# Designing a minibinder against a Lactobacillaceae toxin

The target is a toxin from Lactobacillaceae.

Target sequence: MGWGREAEVKQVIALVKSNREKWRMSHRRKNMAAMVTLGIDRDEILNEIYAKITWLDYVSGPENDNHTPPIPGPIWVFGLNLEDVECYLKFQIKNENIIFWISVHPAEHALVYPYKR

Starting binder: QYELDEGYYIFSWLYVSPEDGKTYLAFYIDSEDPNVDGLFLVDPDTGEILKYYPNYDPDGDPPVEVTPSKKTKEEFEAILKRVKELQ

All structures and binding effects described here are computed predictions, not measurements.

## Around the target's Pro69 and His27 loops

The first mutant swaps binder Tyr56 to Trp, Asp59 to Asn and Asp61 to Gln, all loop positions. Tyr56 hydrogen-bonds to target Asp65 and the Pro69 backbone, Asp59 forms salt bridges with target Arg28 and Lys90, and Asp61 grazes target His67. The predicted effect on binding is neutral, so the start remains the running best. Trp56 lies along target His67, Thr68, Pro69 and Ile71, while Asn59 trades its salt bridges for hydrogen bonds around target Asp65. Gains and losses may cancel.

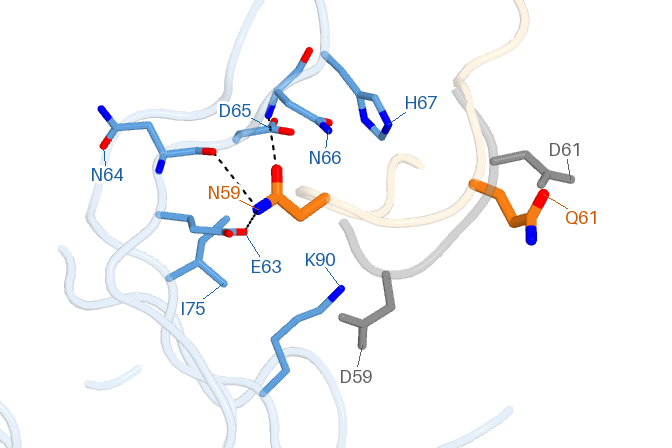
Asp59 to Asn and Asp61 to Gln near target Asp65, His67 and Lys90, with the old binder overlaid on the new pose (old side chains gray, new orange, target residues blue). These views use one predicted model apiece and draw its polar contacts as dashes; a bond that most other predictions lack is treated as absent in the text.

Next come Tyr8 to Glu and Tyr15 to Gly in the binder's second strand. Tyr8 has no lasting contact, whereas Tyr15 rests on target Pro69 and Pro70. Predicted affinity is lower than for the running best, and both swaps are dropped. Neither new residue engages the target. Aromatic rings stack well on proline and glycine tends to destabilize strands, making position 15 the likelier cause.

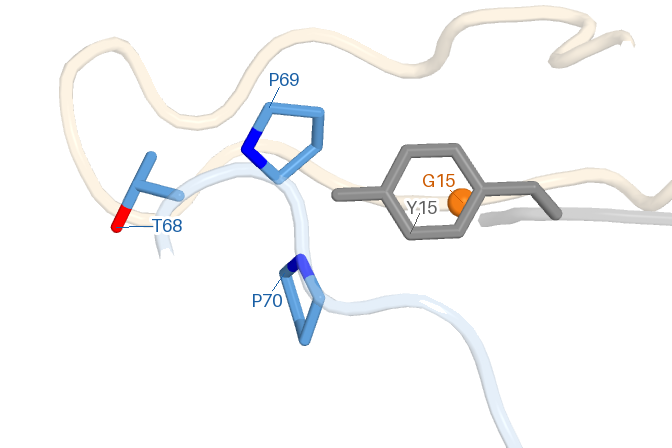
Tyr15 to Gly beside target Thr68, Pro69 and Pro70.

On the same strand, a mutant combines Gly7 to Lys with Ser12 to Thr. The Gly7 backbone hydrogen-bonds to target His27, and Ser12 has no regular partner. The result is a predicted affinity gain, making this the running best. Lys7 only brushes His27, whose backbone partner becomes binder Glu6, and Thr12 stays off the target. The contacts don't explain the gain, though both new residues may suit a strand better.

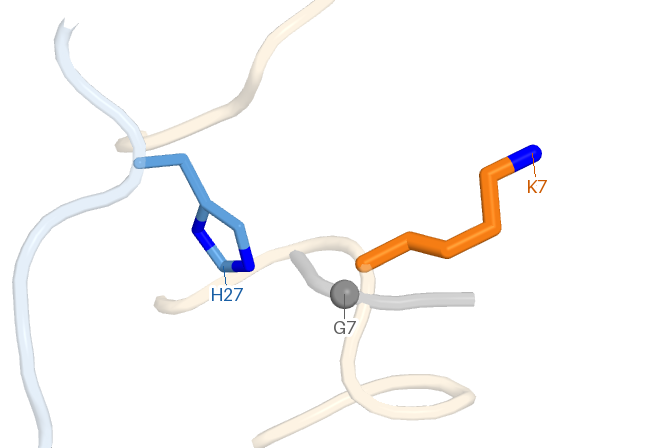
Gly7 to Lys beside target His27.

The following mutant carries Tyr15 to Lys, Tyr53 to Asp and Asp57 to Ser. Binder Tyr15 and fifth-strand Tyr53 both lean on target Pro69, while loop residue Asp57 pairs with target Arg28. Predicted affinity is sharply down, and the swaps are discarded. No reliable bound arrangement emerges, so there are no new contacts to read. Replacing the rings around a proline with charges is plausibly costly, but no swap is isolated.

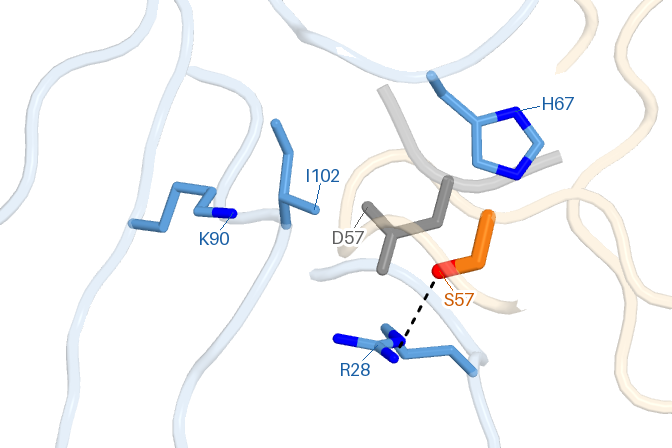
Asp57 to Ser with target Arg28, His67, Lys90 and Ile102.

Now take Glu32 to Gln in a binder loop and Leu39 to Tyr in the fourth strand. The originals touch target His27 and Pro69, respectively. Binding drops in the model, so neither stays. Gln32 adds target Met32, and Tyr39 spreads over target Pro69, Pro70 and Ile71, hydrogen-bonding to the Pro70 backbone. Extra contact need not mean a better fit, and here it leaves the loss unexplained.

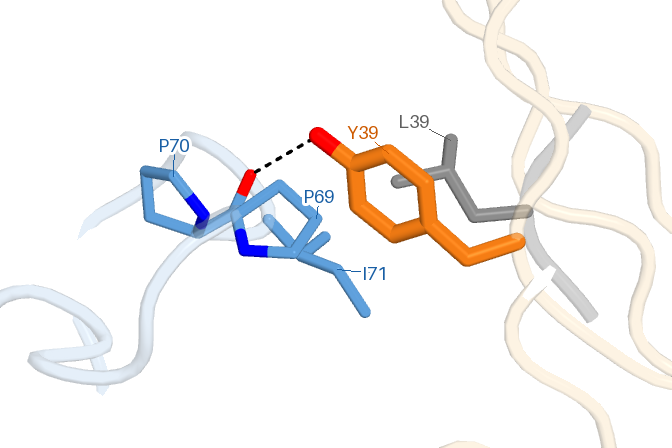
Leu39 to Tyr beside target Pro69, Pro70 and Ile71.

## The face over target Arg24, His27 and Phe100

Gln1 to Arg comes with Glu32 to Val. The binder's N-terminal Gln1 skims target Asn95 and Ile98, and Glu32 lies against target His27. Judged against the running best, the predicted effect is a reduction, and the pair is set aside. Arg1 still skims Ile98 and Val32 still meets His27, so contacts say little. The added net positive charge may be unwelcome near the target's arginines.

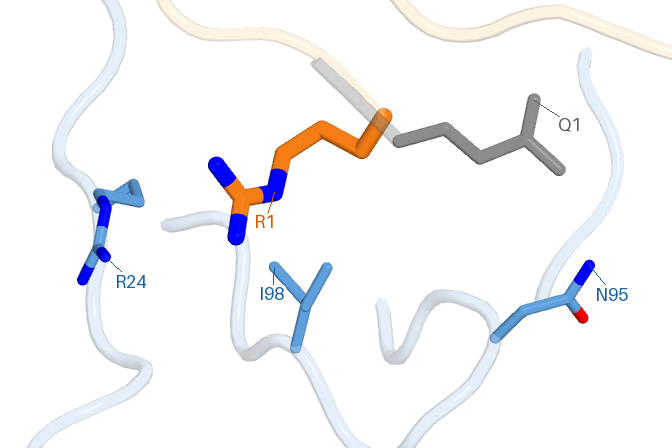
Gln1 to Arg near target Arg24, Asn95 and Ile98.

Another mutant pairs Lys7 to Asp with Tyr28 to Arg in the binder's third strand. Lys7 grazes target His27, and Tyr28 sits against target Ile71. Predicted affinity is similar, leaving the running best unchanged. Asp7 remains marginal, and the new arginine keeps the Ile71 contact. Its long hydrocarbon stem can probably stand in for the ring.

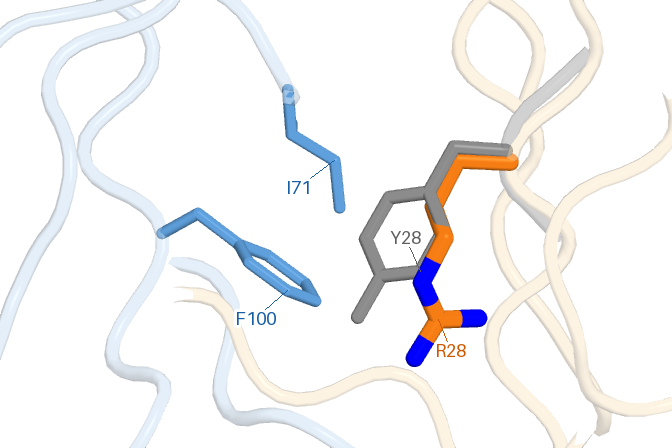
Binder Tyr28 to Arg with target Ile71 and Phe100.

Trp13 to Phe and Asp30 to Phe alter the binder's second and third strands. Trp13 covers target Ile71 and Pro72, while Asp30 hydrogen-bonds to target Ser26 and His27. The prediction is an affinity loss, so both originals stay. Phe13 keeps the same partners, and Phe30 lies against target Arg24, Ser26 and Phe100 without those hydrogen bonds. Losing that polar anchor is a likely cost, though the smaller ring at 13 could contribute.

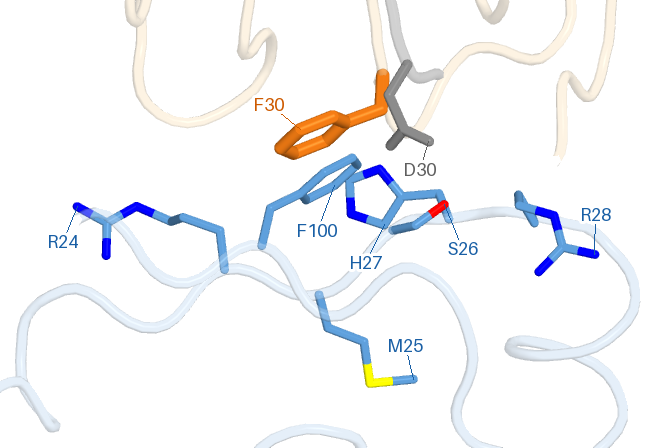
Asp30 to Phe among target Arg24, Ser26, His27 and Phe100.

Next are Glu6 to Gly in a binder loop and Tyr9 to Ile in the second strand. Glu6 bonds to target His27 through its backbone, and Tyr9 contacts target Arg24, His27 and Phe100. Predicted affinity is up, and both swaps join the running best. Gly6 retains the backbone bond, Ile9 keeps His27 and Phe100, and binder Phe11 now reaches target Ile98. Glycine may ease the turn, or the compact, strand-favoring isoleucine may seat the sheet better.

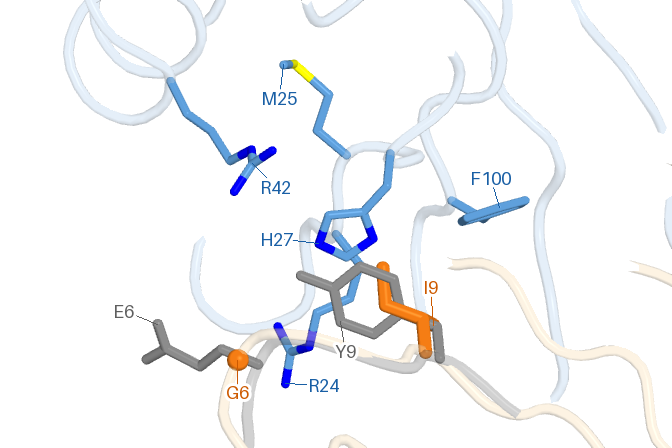
Tyr9 to Ile and Glu6 to Gly near target Arg24, His27 and Phe100.

A more scattered mutant has Gln1 to Met, Ser31 to Ala and Lys71 to Glu. Binder Gln1 now rests on target Ile98, loop residue Ser31 brushes target His27, and helical Lys71 makes no persistent contact. Modelled binding rises, and all three are carried forward. Met1 spans target Arg24 and Ile98, Ala31 remains peripheral, and Glu71 stays off the target. Binder Glu32 and Pro34 also pick up target Arg29. A flexible nonpolar side chain plausibly suits Ile98, and extra negative charge may complement this basic site, but the credit can't be divided.

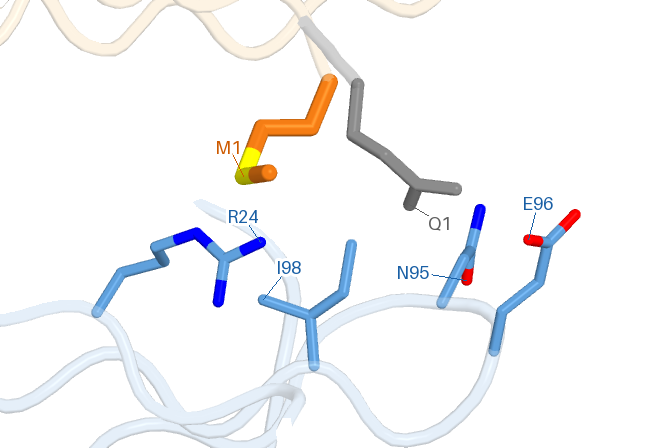
Gln1 to Met near target Arg24, Asn95, Glu96 and Ile98.

## Contacts at target His67, Lys94 and Arg28

Glu19 to Ser and Pro63 to Glu both fall in binder loops. Glu19 only just reaches target Thr68, and Pro63 lies against target His67. The expected effect on binding is a reduction, so the running best stands. Ser19 loses touch, Glu63 keeps His67, and binder Tyr56 slips off target Pro69. The contacts offer no clear cause, although glutamate may support the loop's shape poorly.

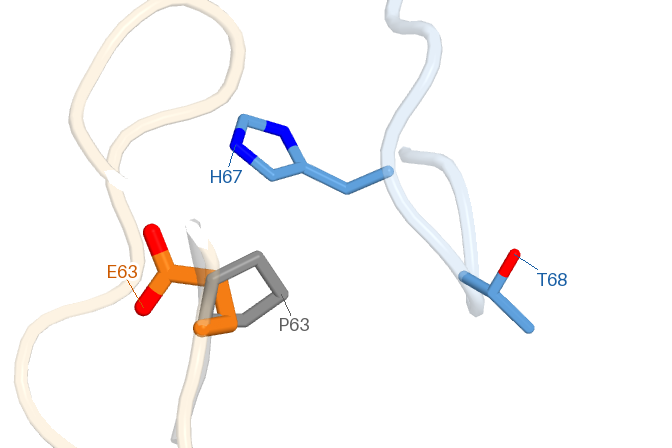
Pro63 to Glu beside target His67 and Thr68.

Back on the second strand, the swaps are Phe11 to Tyr and Tyr15 to Ile. Binder Phe11 contacts target Lys94 and Phe100, and Tyr15 covers target Pro69 and Pro70. Computed affinity is lower, and neither is kept. Tyr11 holds the same partners, but Ile15 hardly reaches the prolines. Lost ring stacking is a reasonable explanation, and the new hydroxyl at 11 may also fit its nonpolar surroundings badly.

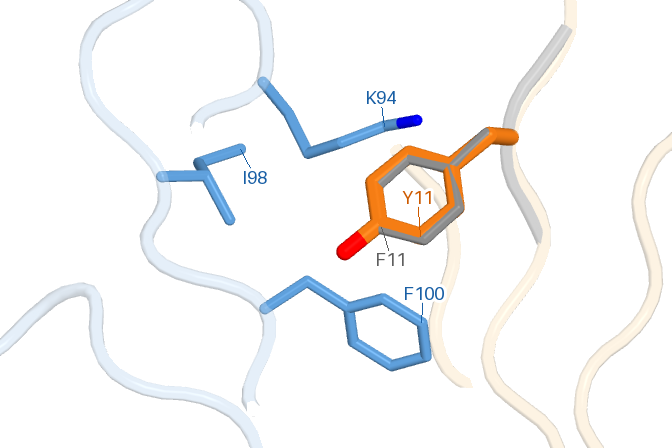
Phe11 to Tyr with target Lys94, Ile98 and Phe100.

Tyr8 to Glu returns, this time with Asp57 to Gln. In the running best, Tyr8 grazes target His27 and Asp57 forms a salt bridge with target Lys90. The prediction is parity, so nothing is adopted. Glu8 has no stable contact, and Gln57 leans on target Arg28. That salt bridge seems dispensable, perhaps because binder Asp59 also serves Lys90. Tolerance of Glu8 here further suggests that Gly15 caused the earlier loss.

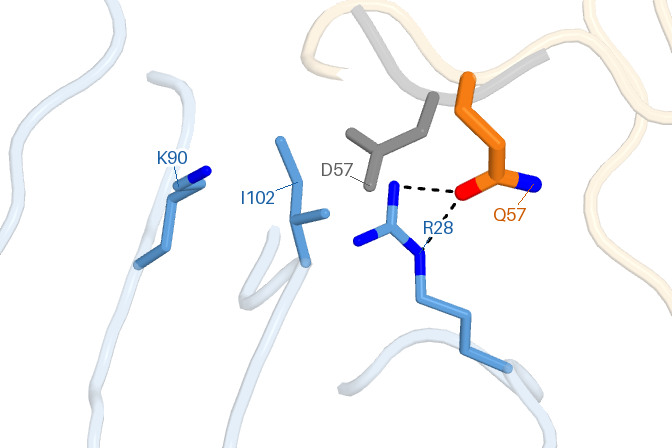
Asp57 to Gln near target Arg28, Lys90 and Ile102.

Asp37 to Asn and Val66 to Thr are both binder loop swaps. Asp37 pairs with target Arg28, while Val66 sits outside the interface. Predicted affinity is flat, and the running best is retained. Neither new residue keeps a target contact. The salt bridge may be worth little, as is common when water competes for the charges.

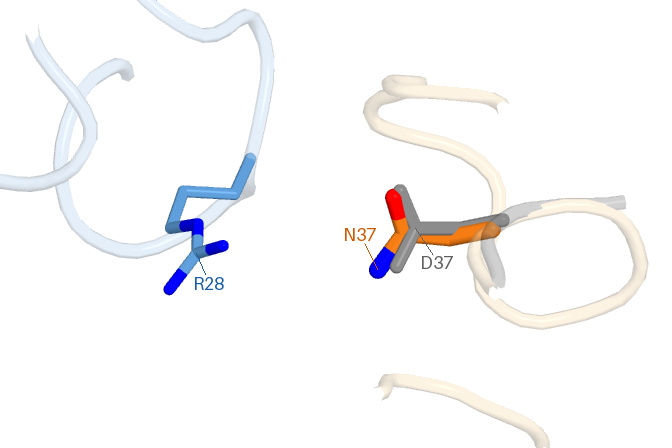
Asp37 to Asn beside target Arg28.

Then come Tyr15 to His and Pro63 to Gln, replacing the binder's ring on target Pro69 and Pro70 and its proline on target His67. Binding falls according to the model, and the mutant is dropped. His15 reaches only Pro69, while Gln63 still meets His67. A smaller, more polar ring probably covers the prolines less well, though the loop swap may share the blame.

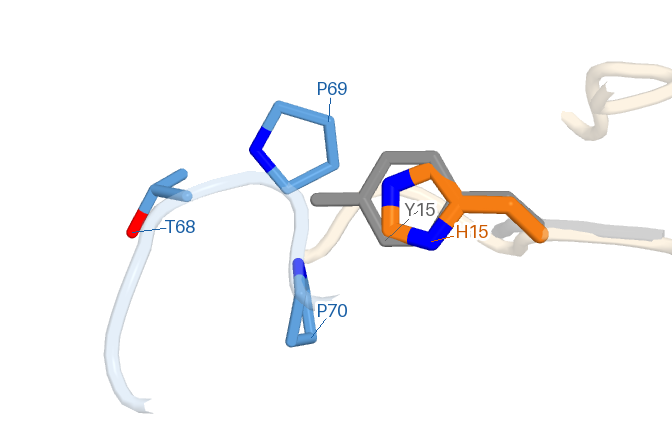
Tyr15 to His beside target Thr68, Pro69 and Pro70.

Asp37 to Ile and Pro63 to Ile revisit the binder's salt bridge to target Arg28 and its contact with target His67. The predicted effect is neutral, and neither swap is taken up. Each isoleucine lies against its predecessor's partner, so position 63 apparently doesn't require proline. Binder Tyr56 again leaves target Pro69, which argues against that shift alone explaining the loss with Glu63.

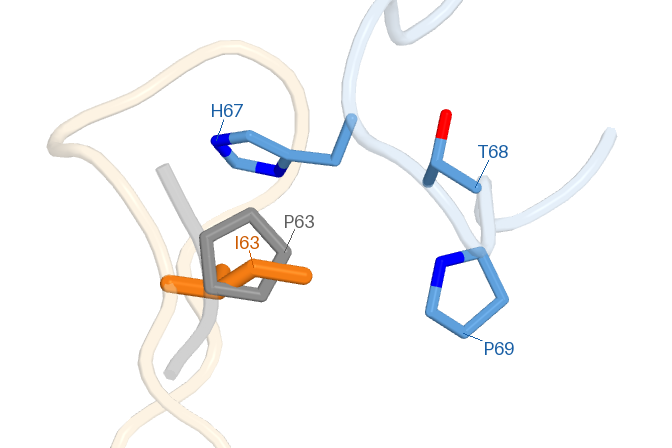
Pro63 to Ile near target His67, Thr68 and Pro69.

## The binder's first and second strands

Glu3 to Tyr is combined with Pro63 to Gly. Binder Glu3, in the first strand, forms a salt bridge with target Arg24, and Pro63 touches target His67. Predicted affinity is far lower, so both are discarded. Tyr3 still lies against Arg24 but can't pair with its charge, and Gly63 lets go of His67. The missing salt bridge, a floppier loop, or both could be responsible.

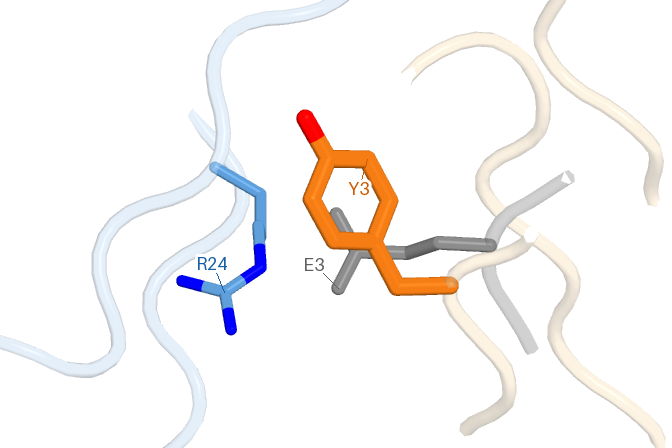
Glu3 to Tyr beside target Arg24.

Phe11 to His comes with Asp37 to Thr. Binder Phe11 sits against target Lys94 and Phe100, and Asp37 pairs with target Arg28. The outcome is a large predicted loss, and neither is kept. His11 retains only Phe100, and Thr37 disengages. Since other mutants give up the Asp37 salt bridge without an evident cost, the smaller, polar ring at 11 is the stronger suspect.

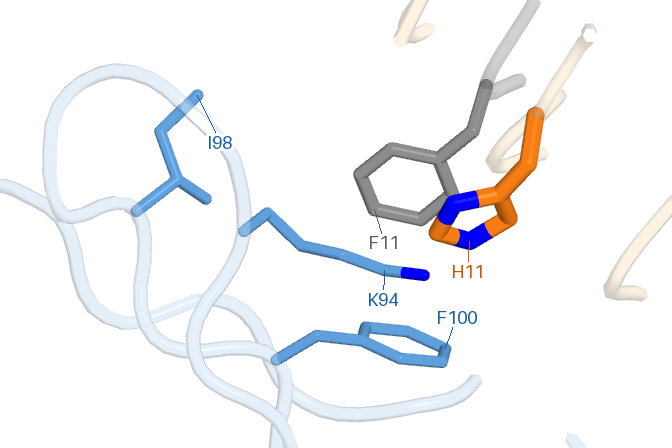
Phe11 to His with target Lys94, Ile98 and Phe100.

## The whole interface

The overall best design carries Gln1 to Met, Glu6 to Gly, Gly7 to Lys, Tyr9 to Ile, Ser12 to Thr, Ser31 to Ala and Lys71 to Glu. It is predicted to bind far better than the start, with a confidently modelled interface.

Final binder: MYELDGKYIIFTWLYVSPEDGKTYLAFYIDAEDPNVDGLFLVDPDTGEILKYYPNYDPDGDPPVEVTPSKETKEEFEAILKRVKELQ

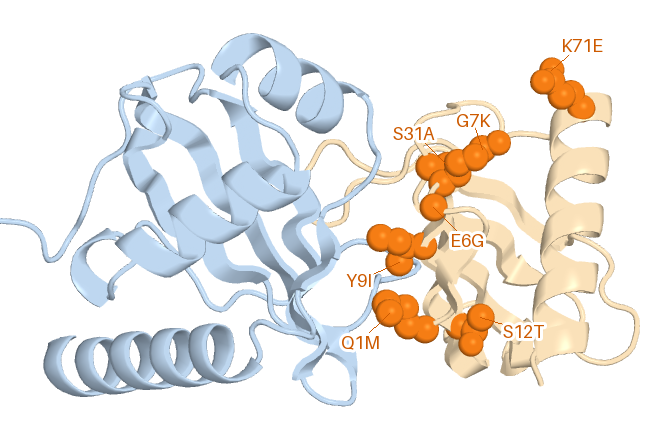
The final complex, with the target pale blue, the binder pale orange and side chains that differ from the start as orange spheres.

For this target, the predictions favor a sheet that covers two nonpolar patches. Around target Ile98 and Phe100, that means hydrophobic side chains such as binder Met1, Ile9 and Phe11. Over target Pro69 to Pro72, it means large rings such as binder Trp13, Tyr15, Tyr53 and Tyr56, alongside Leu39. Every mutant that replaces Tyr15 fares worse, although each carries other swaps too.

The favored polar anchors are binder Glu3 against target Arg24 and binder Asp30 against target Ser26 and His27. The salt bridges from binder positions 37, 57 and 59 look individually negotiable. Proline or isoleucine appears to suit binder position 63, and strand-friendly residues may help even where they make little contact.

The predictions argue against shrinking or charging the rings over the target's prolines, making binder position 11 more polar, or trading the acidic anchors for aromatics. Because the swaps come in groups, these preferences remain inferences about each position.